Reshaping a minibinder for the omega subunit of RNA polymerase

The starting design is a helical minibinder of 94 residues, and modelling cannot say with confidence where it sits on its target, the omega subunit of bacterial DNA-directed RNA polymerase. All structures and binding effects here are computed predictions, with no experimental measurement behind them.

Target sequence: MARVTVEDCLDNVDNRFQLVMVATQRSRQLARGSRDAQLPWENDKPTVMALREIAAGLVDRSILNEAVEPPAAKPRPEREFND

Starting binder: PPNYSSEGFSKEDSAFLYEIDRLVDKLLRKFDKGVDPKAIKKVFSESLIGLDAIAEVIISEAEKVSNPAQLQAWDSMKKLIEKIDLLKEKIANQ

Predicted starting complex, target first:
């Protein structure tokens, strides 16, 4: 059974308010294709997939730091290793 | 005025929702003035899309177990969803 509940998600977010915000941001990432899903799609809409990922502990509130910008500002290790 | 400051919610989550609410109000005002509709559409797709669908699922369950202060916060969220839906309709009809 692939059904996910709000109760399953609450183990991984602080409250239902935070759940709304994290799931919305993740659903947007999945719908736009800017981030890959971390679970197999099972004919889920992006909203259901986001909730499944949160319930599985694969996604948490940290993605809210990415709400404004895409992760295009990749790390700068080349600069640290160059002369 | 919206009230997202309820017991059991973090200050960070409440602040984020206040900022989203203010953003939606700002976009509605800009749209009504005819200001830069392409930029409004871009911000909508980057920041607002999907909130209504997620909130509907969560609010339905949350209201069953919420105290009166939490219900006020969910009412504010419902009003935010109405404003987002209005903005979505305005964008689609331009």
């Amino acid at each position: 059974m692939a059904r996910v509940t709000v109760e399953d998600c609450l183990d991984n977010v602080d409250n239902r308010f935070q759940l709304v915000m994290v799931a919305t941001q993740r659903s947007r990432q999945l719908a736009r294709g800017s981030r890959d899903a971390q679970l197999p799609w099972e004919n889920d809409k992006p909203t259901v997939m986001a909730l499944r990922e949160i319930a599985a502990g694969l996604v948490d509130r940290s993605i809210l730091n990415e709400a404004v910008e895409p992760p295009a500002a990749k790390p700068r290790p080349e600069r640290e290793f160059n002369d | 005025p919206p009230n997202y400051s309820s017991e059991g919610f973090s200050k960070e989550d409440s602040a984020f929702l206040y900022e989203i609410d203010r953003l939606v109000d700002k976009l509605l005002r800009k749209f009504d003035k005819g200001v830069d509709p392409k930029a409004i559409k871009k911000v909508f797709s980057e920041s607002l899309i999907g909130l209504d669908a997620i909130a509907e699922v969560i609010i339905s369950e949350a209201e069953k177990v919420s105290n009166p202060a939490q219900l006020q916060a969910w009412d504010s969220m419902k009003k935010l969803i109405e404003k987002i839906d209005l903005l979505k309709e305005k964008i689609a009809n331009q």

Each candidate is built on the best design so far, called the template, and compared with it. Changes are always to the binder.

What happens when glutamate 61, in the third helix, changes to glutamine?

Result: The candidate ranks lower. The change removes a negative charge at nearly the same size, but neither version has a reliable placement, so contacts cannot explain the drop.

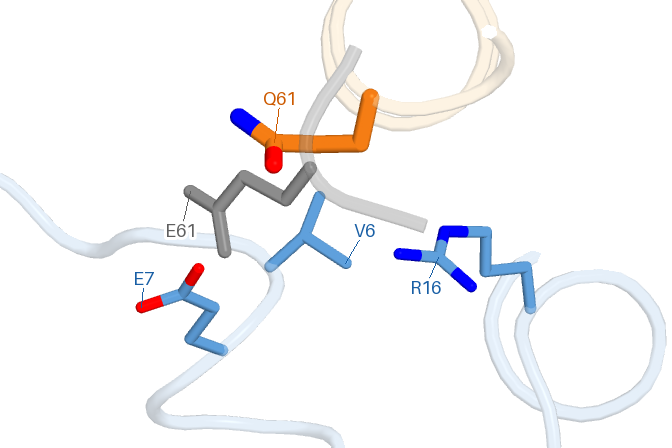
Glutamate 61 to glutamine near target Val6, Glu7 and Arg16, with the old side chain gray, the new one orange and target residues blue. Only one of the repeated predictions is pictured each time, with dashes for its possible hydrogen bonds; the text goes by what most predictions agree on, which may be fewer bonds.

How does leucine 23 to tryptophan, in the first helix, fare?

Result: Predicted affinity falls. A large aromatic ring replaces a medium-sized aliphatic group, and the binding mode stays unresolved, leaving the cause unclear.

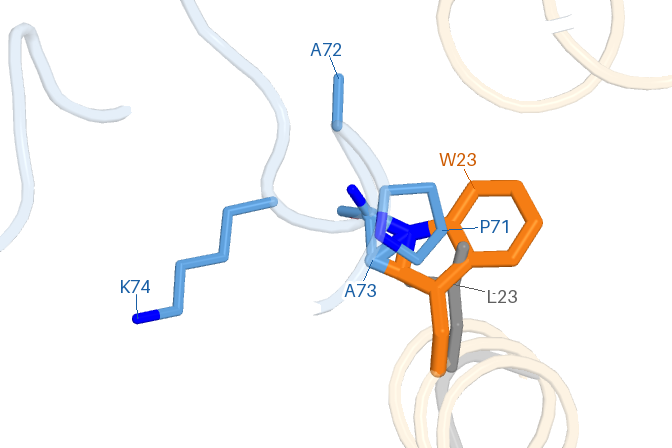
Leucine 23 to tryptophan near target Pro71 through Lys74, with the old binder overlaid on the new pose.

What about phenylalanine 9 to tryptophan, leucine 17 to phenylalanine and leucine 48 to glutamate together?

Result: This is a poorer predicted binder. It adds bulk in a loop and the first helix, and a charge in the second helix. Placement remains uncertain, and the three effects cannot be separated.

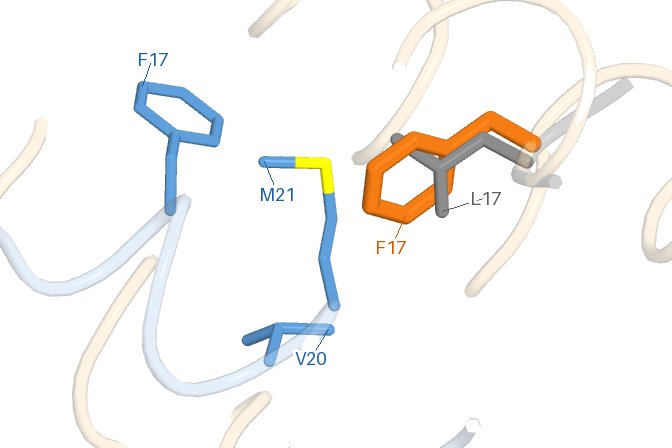
Leucine 17 to phenylalanine near target Phe17, Val20 and Met21, with the old binder overlaid on the new pose.

What does phenylalanine 9 to leucine do in the loop before the first helix?

Result: Predicted affinity rises. Where the starting design had no dependable position, this one settles onto the target, with Leu9 against the target's Phe17. Leucine is still hydrophobic but smaller, and may fit beside that ring more easily than another aromatic does. This candidate becomes the template.

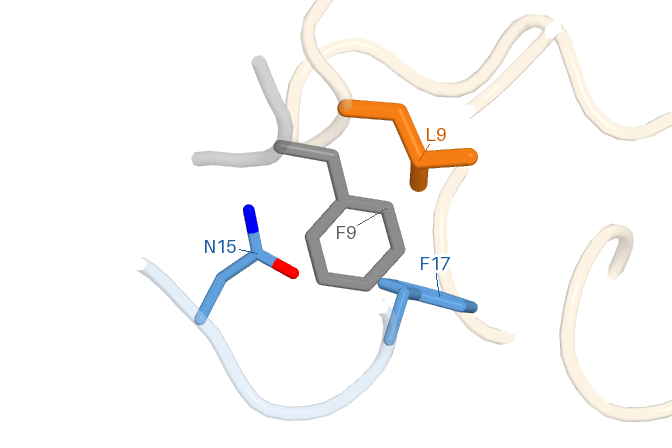
Phenylalanine 9 to leucine beside target Asn15 and Phe17.

How does the template respond to aspartate 13 to asparagine, lysine 26 to arginine and glutamate 46 to aspartate?

Result: It ranks far lower and loses its defined pose. In the template, Asp13 hydrogen-bonds to the target's Asn15 and Gln18 and rests on its Met21. Glu46 bonds to target Arg28 through the backbone, while Lys26 has no lasting partner. Each swap is conservative, and none can be singled out.

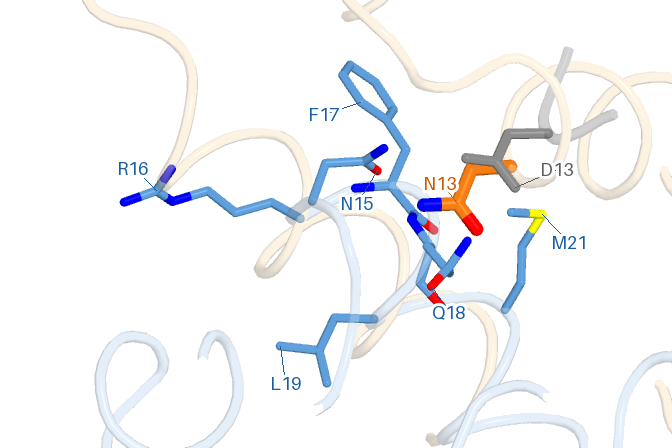
Aspartate 13 to asparagine near target Asn15, Gln18 and Met21, with the candidate overlaid on the template's pose.

What comes of aspartate 13 to tyrosine, serine 45 to glutamine and methionine 77 to isoleucine?

Result: Predicted affinity decreases sharply, and the placement becomes uncertain. A bulky tyrosine is unlikely to reproduce the short hydrogen bonds of Asp13. Ser45 only grazes the target's Arg28, and Met77 its Phe17 and Val20, but their replacements may contribute too.

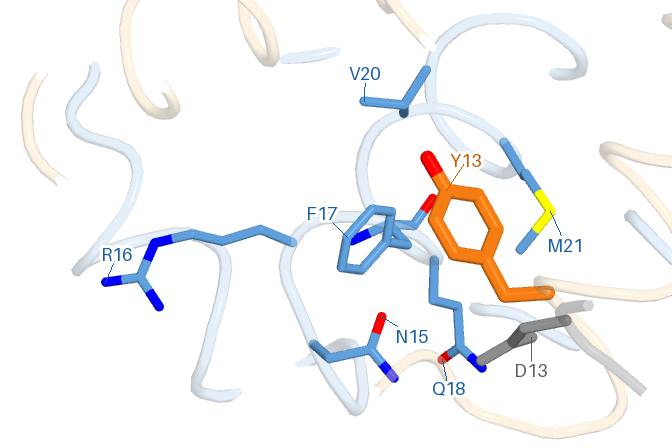
Aspartate 13 to tyrosine near target Asn15, Phe17, Gln18 and Met21, with the candidate overlaid on the template's pose.

What is the effect of serine 47 to tyrosine, in the second helix?

Result: The change is predicted to be strongly deleterious. Ser47 makes a backbone hydrogen bond to the target's Arg28, whereas the tyrosine version finds no convincing pose. Backbone bonds need a close approach, which a large ring could obstruct.

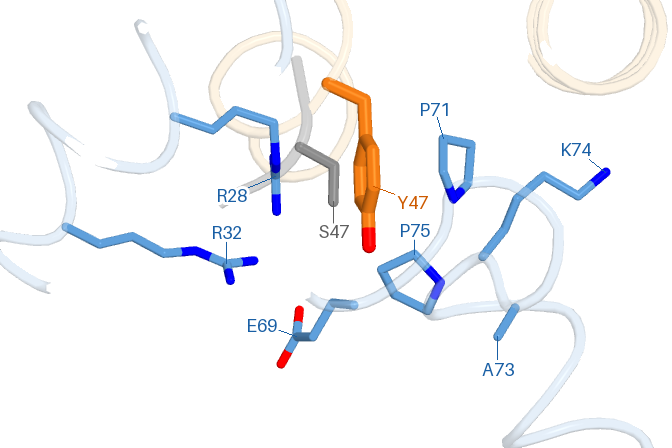
Serine 47 to tyrosine with target Arg28, Arg32 and nearby residues from Glu69 to Pro75.

How does leucine 23 to tryptophan fare now that the template carries Leu9?

Result: It ranks much lower, with no trustworthy placement. Leu23 has no persistent contact with the target, so no lost bond explains this. The ring might disturb the binder's own packing.

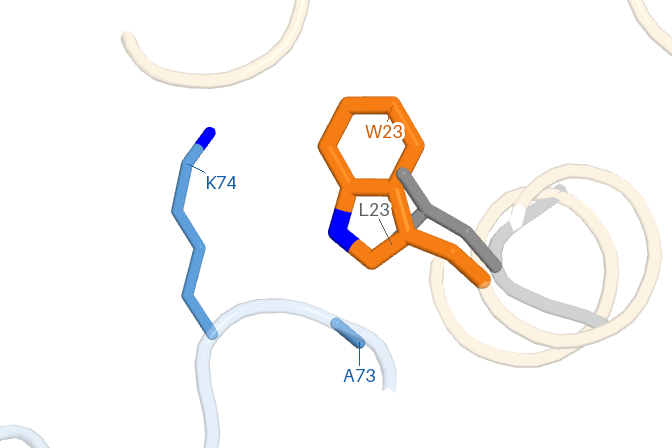
Leucine 23 to tryptophan near target Ala73 and Lys74, with the candidate overlaid on the template's pose.

What does valine 43 to methionine do in the second helix?

Result: Predicted affinity falls steeply. The longer, more flexible side chain leaves the binder without a settled position, although Val43 does not reliably touch the target. The contacts offer no explanation.

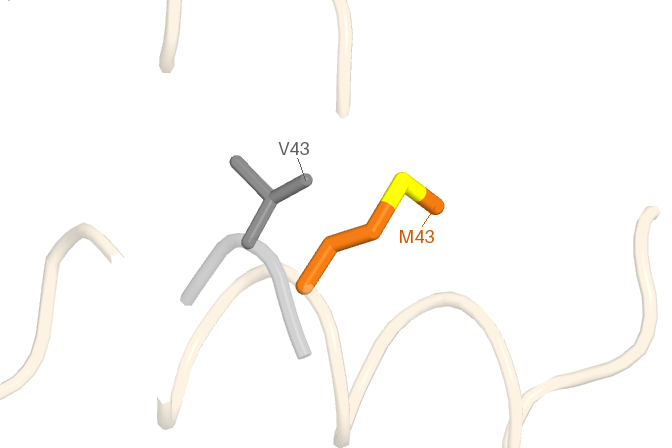
Valine 43 to methionine, with the candidate overlaid on the template's pose and no target residue close enough to draw.

What follows from glutamate 12 to arginine, lysine 26 to glutamate and valine 65 to isoleucine?

Result: This is a much poorer predicted binder, and its pose is unresolved. Glu12 forms a salt bridge with the target's Arg61, so arginine here could turn attraction into repulsion. The candidate also enlarges Val65, which lies against target Arg16, and reverses the charge of the unengaged Lys26, so the cause may be shared.

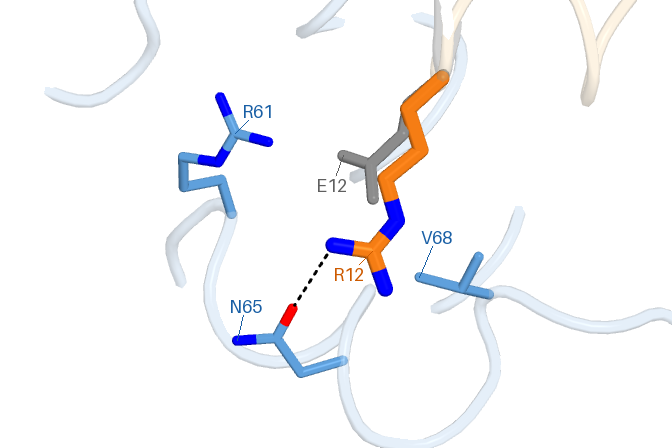
Glutamate 12 to arginine near target Arg61, Asn65 and Val68.

And glutamate 12 to methionine, with leucine 23 to phenylalanine and glutamine 70 to isoleucine?

Result: The candidate ranks far lower and cannot be placed with confidence. Methionine has no charge to offer the target's Arg61. Gln70, in the fourth helix, lies against target Phe17, and a branched isoleucine might fit differently. With position 23 also enlarged, the loss cannot be assigned to one change.

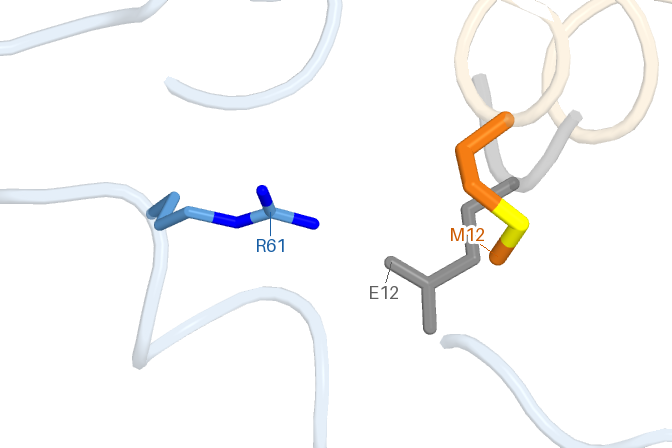
Glutamate 12 to methionine near target Arg61, with the candidate overlaid on the template's pose.

How does isoleucine 58 to leucine, in the third helix, compare?

Result: Predicted affinity decreases greatly. Ile58 nestles against the target's Leu19 and Val20, and with leucine the pose is no longer well defined. The two side chains have the same atoms but branch differently, which suggests this hydrophobic patch is sensitive to shape.

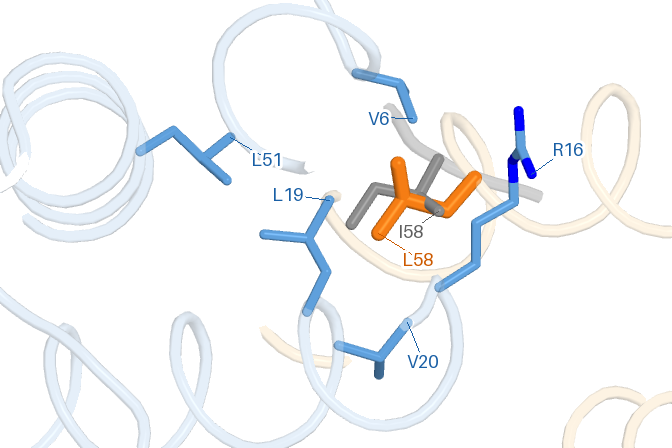
Isoleucine 58 to leucine among target Val6, Arg16, Leu19, Val20 and Leu51.

What happens with glutamate 12 to histidine alone?

Result: It is predicted to be highly deleterious, and the binding mode becomes uncertain. Histidine is polar but lacks the negative charge that pairs Glu12 with the target's Arg61. As this is the only change, it gives more direct evidence that the salt bridge matters.

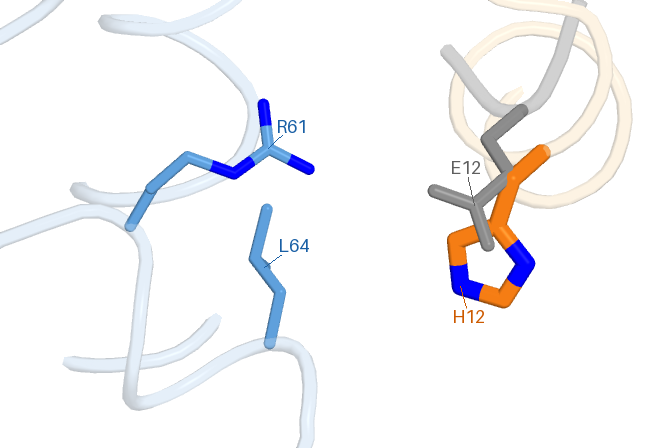
Glutamate 12 to histidine near target Arg61 and Leu64.

What about leucine 23 to isoleucine, leucine 51 to lysine and methionine 77 to tyrosine?

Result: Predicted affinity falls a long way, and no clear pose remains. Leu51 rests on the target's Thr24, where a lysine might bury a charge. Tyrosine could crowd target Phe17 and Val20, which Met77 just brushes, while Leu23 has no regular partner. These effects are not tested separately.

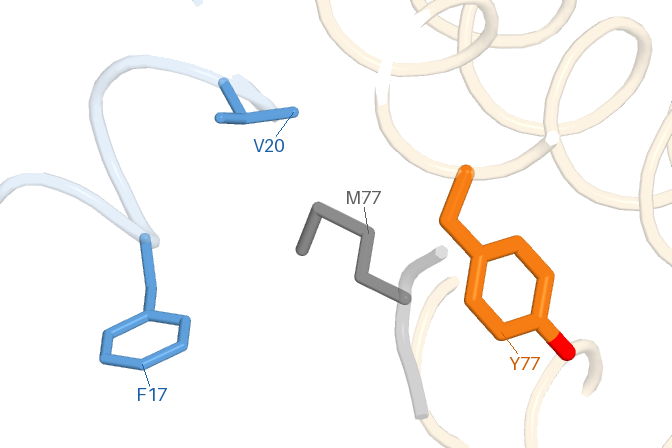
Methionine 77 to tyrosine near target Phe17 and Val20, with the candidate overlaid on the template's pose.

What comes of aspartate 13 to asparagine, isoleucine 20 to glutamine and valine 43 to methionine?

Result: The candidate ranks far higher, and the binder shifts on the target. Asn13 gives up the aspartate's hydrogen bonds and its contact with target Met21, lying instead against Phe17 and Gln18. Ile20 had no consistent partner, but Gln20 hydrogen-bonds to the target's Arg28, whose side chain suits an amide oxygen. Met43, like the valine, stays unengaged.

Elsewhere, binder Phe16 comes to rest on the target's Thr24 and Gln25, and binder Glu12 on its Met21, while binder Val65 leaves target Arg16. The Gln20 bond is a plausible contributor, but that change is never tested alone. Asn13 and Met43 each appeared in a lower-ranking candidate, so their effects seem to depend on context. All three changes enter the template.

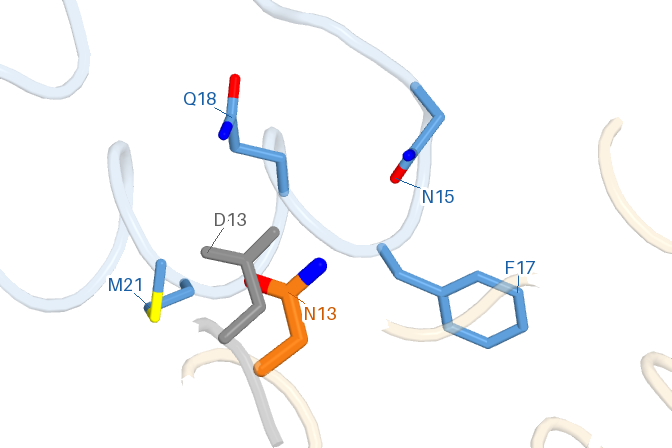
Aspartate 13 to asparagine beside target Asn15, Phe17, Gln18 and Met21.

How does serine 47 to tyrosine fare on this template?

Result: Predicted affinity again decreases sharply. Ser47 still bonds to the target's Arg28 through the backbone, and tyrosine again leaves the placement in doubt. The same outcome on two templates suggests there is little room here.

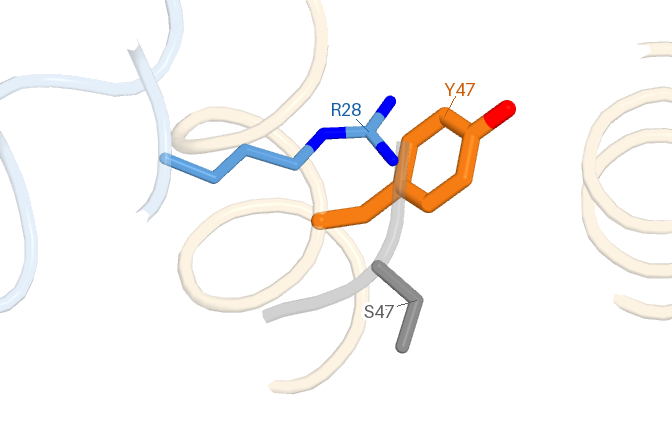
Serine 47 to tyrosine near target Arg28, with the candidate overlaid on the template's pose.

What is the effect of lysine 26 to arginine, valine 57 to proline and isoleucine 58 to leucine?

Result: This is a far poorer predicted binder, with no reliable pose. Ile58 now touches the target's Arg16 as well as Leu19 and Val20, and leucine was already costly by itself. Val57 only skims target Val6, but proline lacks the backbone hydrogen a helix needs and could distort the third helix. Lys26 has no stable contact to lose.

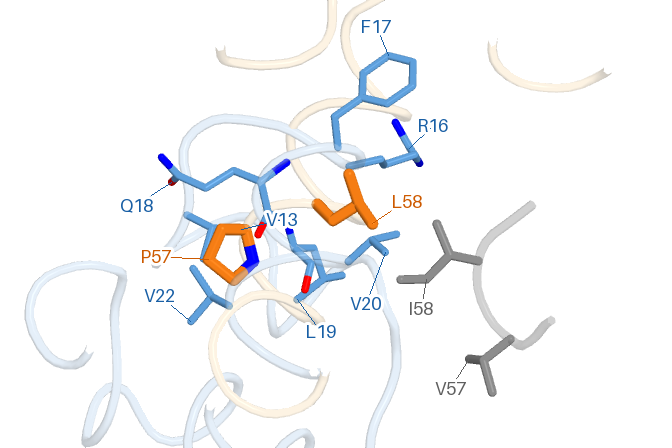
Isoleucine 58 to leucine and valine 57 to proline near target Arg16, Leu19 and Val20, with the candidate overlaid on the template's pose.

What does leucine 23 to tryptophan do on the current template?

Result: It ranks lower. Neither side chain holds a contact with the target, yet binder Asn13 loses its contact with target Gln18, and binder Lys41 and Phe44 lose theirs with target Phe81. The effect appears indirect, perhaps passed through the packing of the binder's helices.

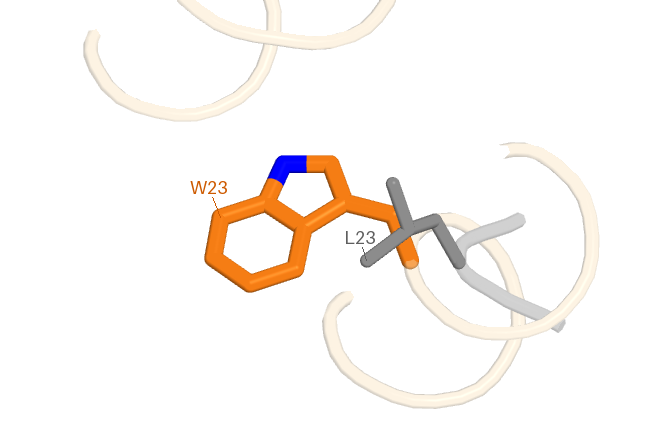
Leucine 23 to tryptophan, with no target residue close enough to draw.

What happens when glutamate 12 changes to leucine?

Result: Predicted affinity falls heavily, and the pose moves. Glu12 pairs with the target's Arg61 and leans on its Met21, whereas Leu12 merely brushes its Leu64. Binder Glu61 gains a contact with target Val6, but binder Leu9, Asn13 and Phe16 lose theirs with Phe17, Gln18 and Gln25 respectively. The salt bridge probably helps hold this end of the first helix in place.

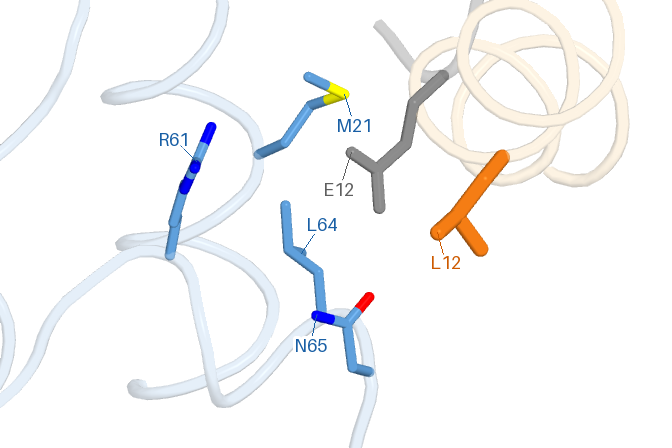
Glutamate 12 to leucine near target Met21, Arg61, Leu64 and Asn65.

The best design overall carries phenylalanine 9 to leucine, aspartate 13 to asparagine, isoleucine 20 to glutamine and valine 43 to methionine. It ranks far higher than the start, and its interface is predicted with confidence.

Final binder: PPNYSSEGLSKENSAFLYEQDRLVDKLLRKFDKGVDPKAIKKMFSESLIGLDAIAEVIISEAEKVSNPAQLQAWDSMKKLIEKIDLLKEKIANQ

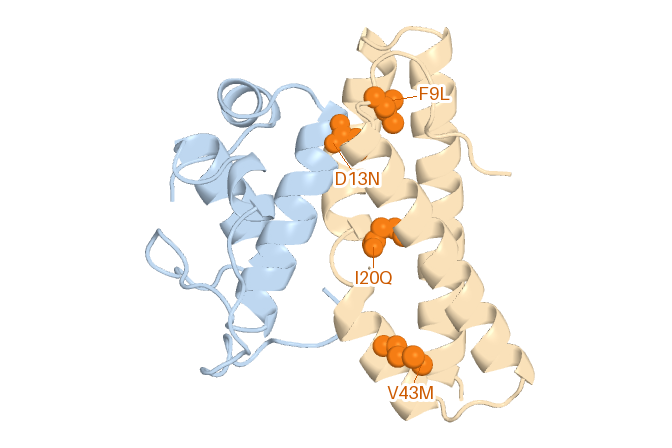
The whole final complex, with the target pale blue, the binder pale orange and side chains that differ from the start as orange spheres.

For this target, the predictions favor a largely hydrophobic surface along the helix from Arg16 to Arg28. The target's Phe17 and Val20 are central, covered between them by binder Leu9, Asn13, Ile54, Ile58, Gln70, Ala73, Trp74 and Met77. Further along, binder Phe16 and Leu51 meet target Thr24. The target's Phe81, in a loop, forms another patch against binder Lys41, Phe44, Lys88 and Ile91. Single changes support leucine over phenylalanine at 9 and isoleucine over leucine at 58; the other packing roles rest mainly on the model.

The favored design also gives the target's arginines polar partners: a negative charge at binder position 12 for Arg61, glutamine at 20 for Arg28, and a close backbone approach from positions 47 to 49 to Arg28 and from 46 to Arg32. Asn13, Gln20 and Met43 are supported only as a set.

The predictions argue against removing the charge at 12, replacing the small serine at 47 with a bulky ring, or putting tryptophan at 23, even though that position makes no lasting contact with the target.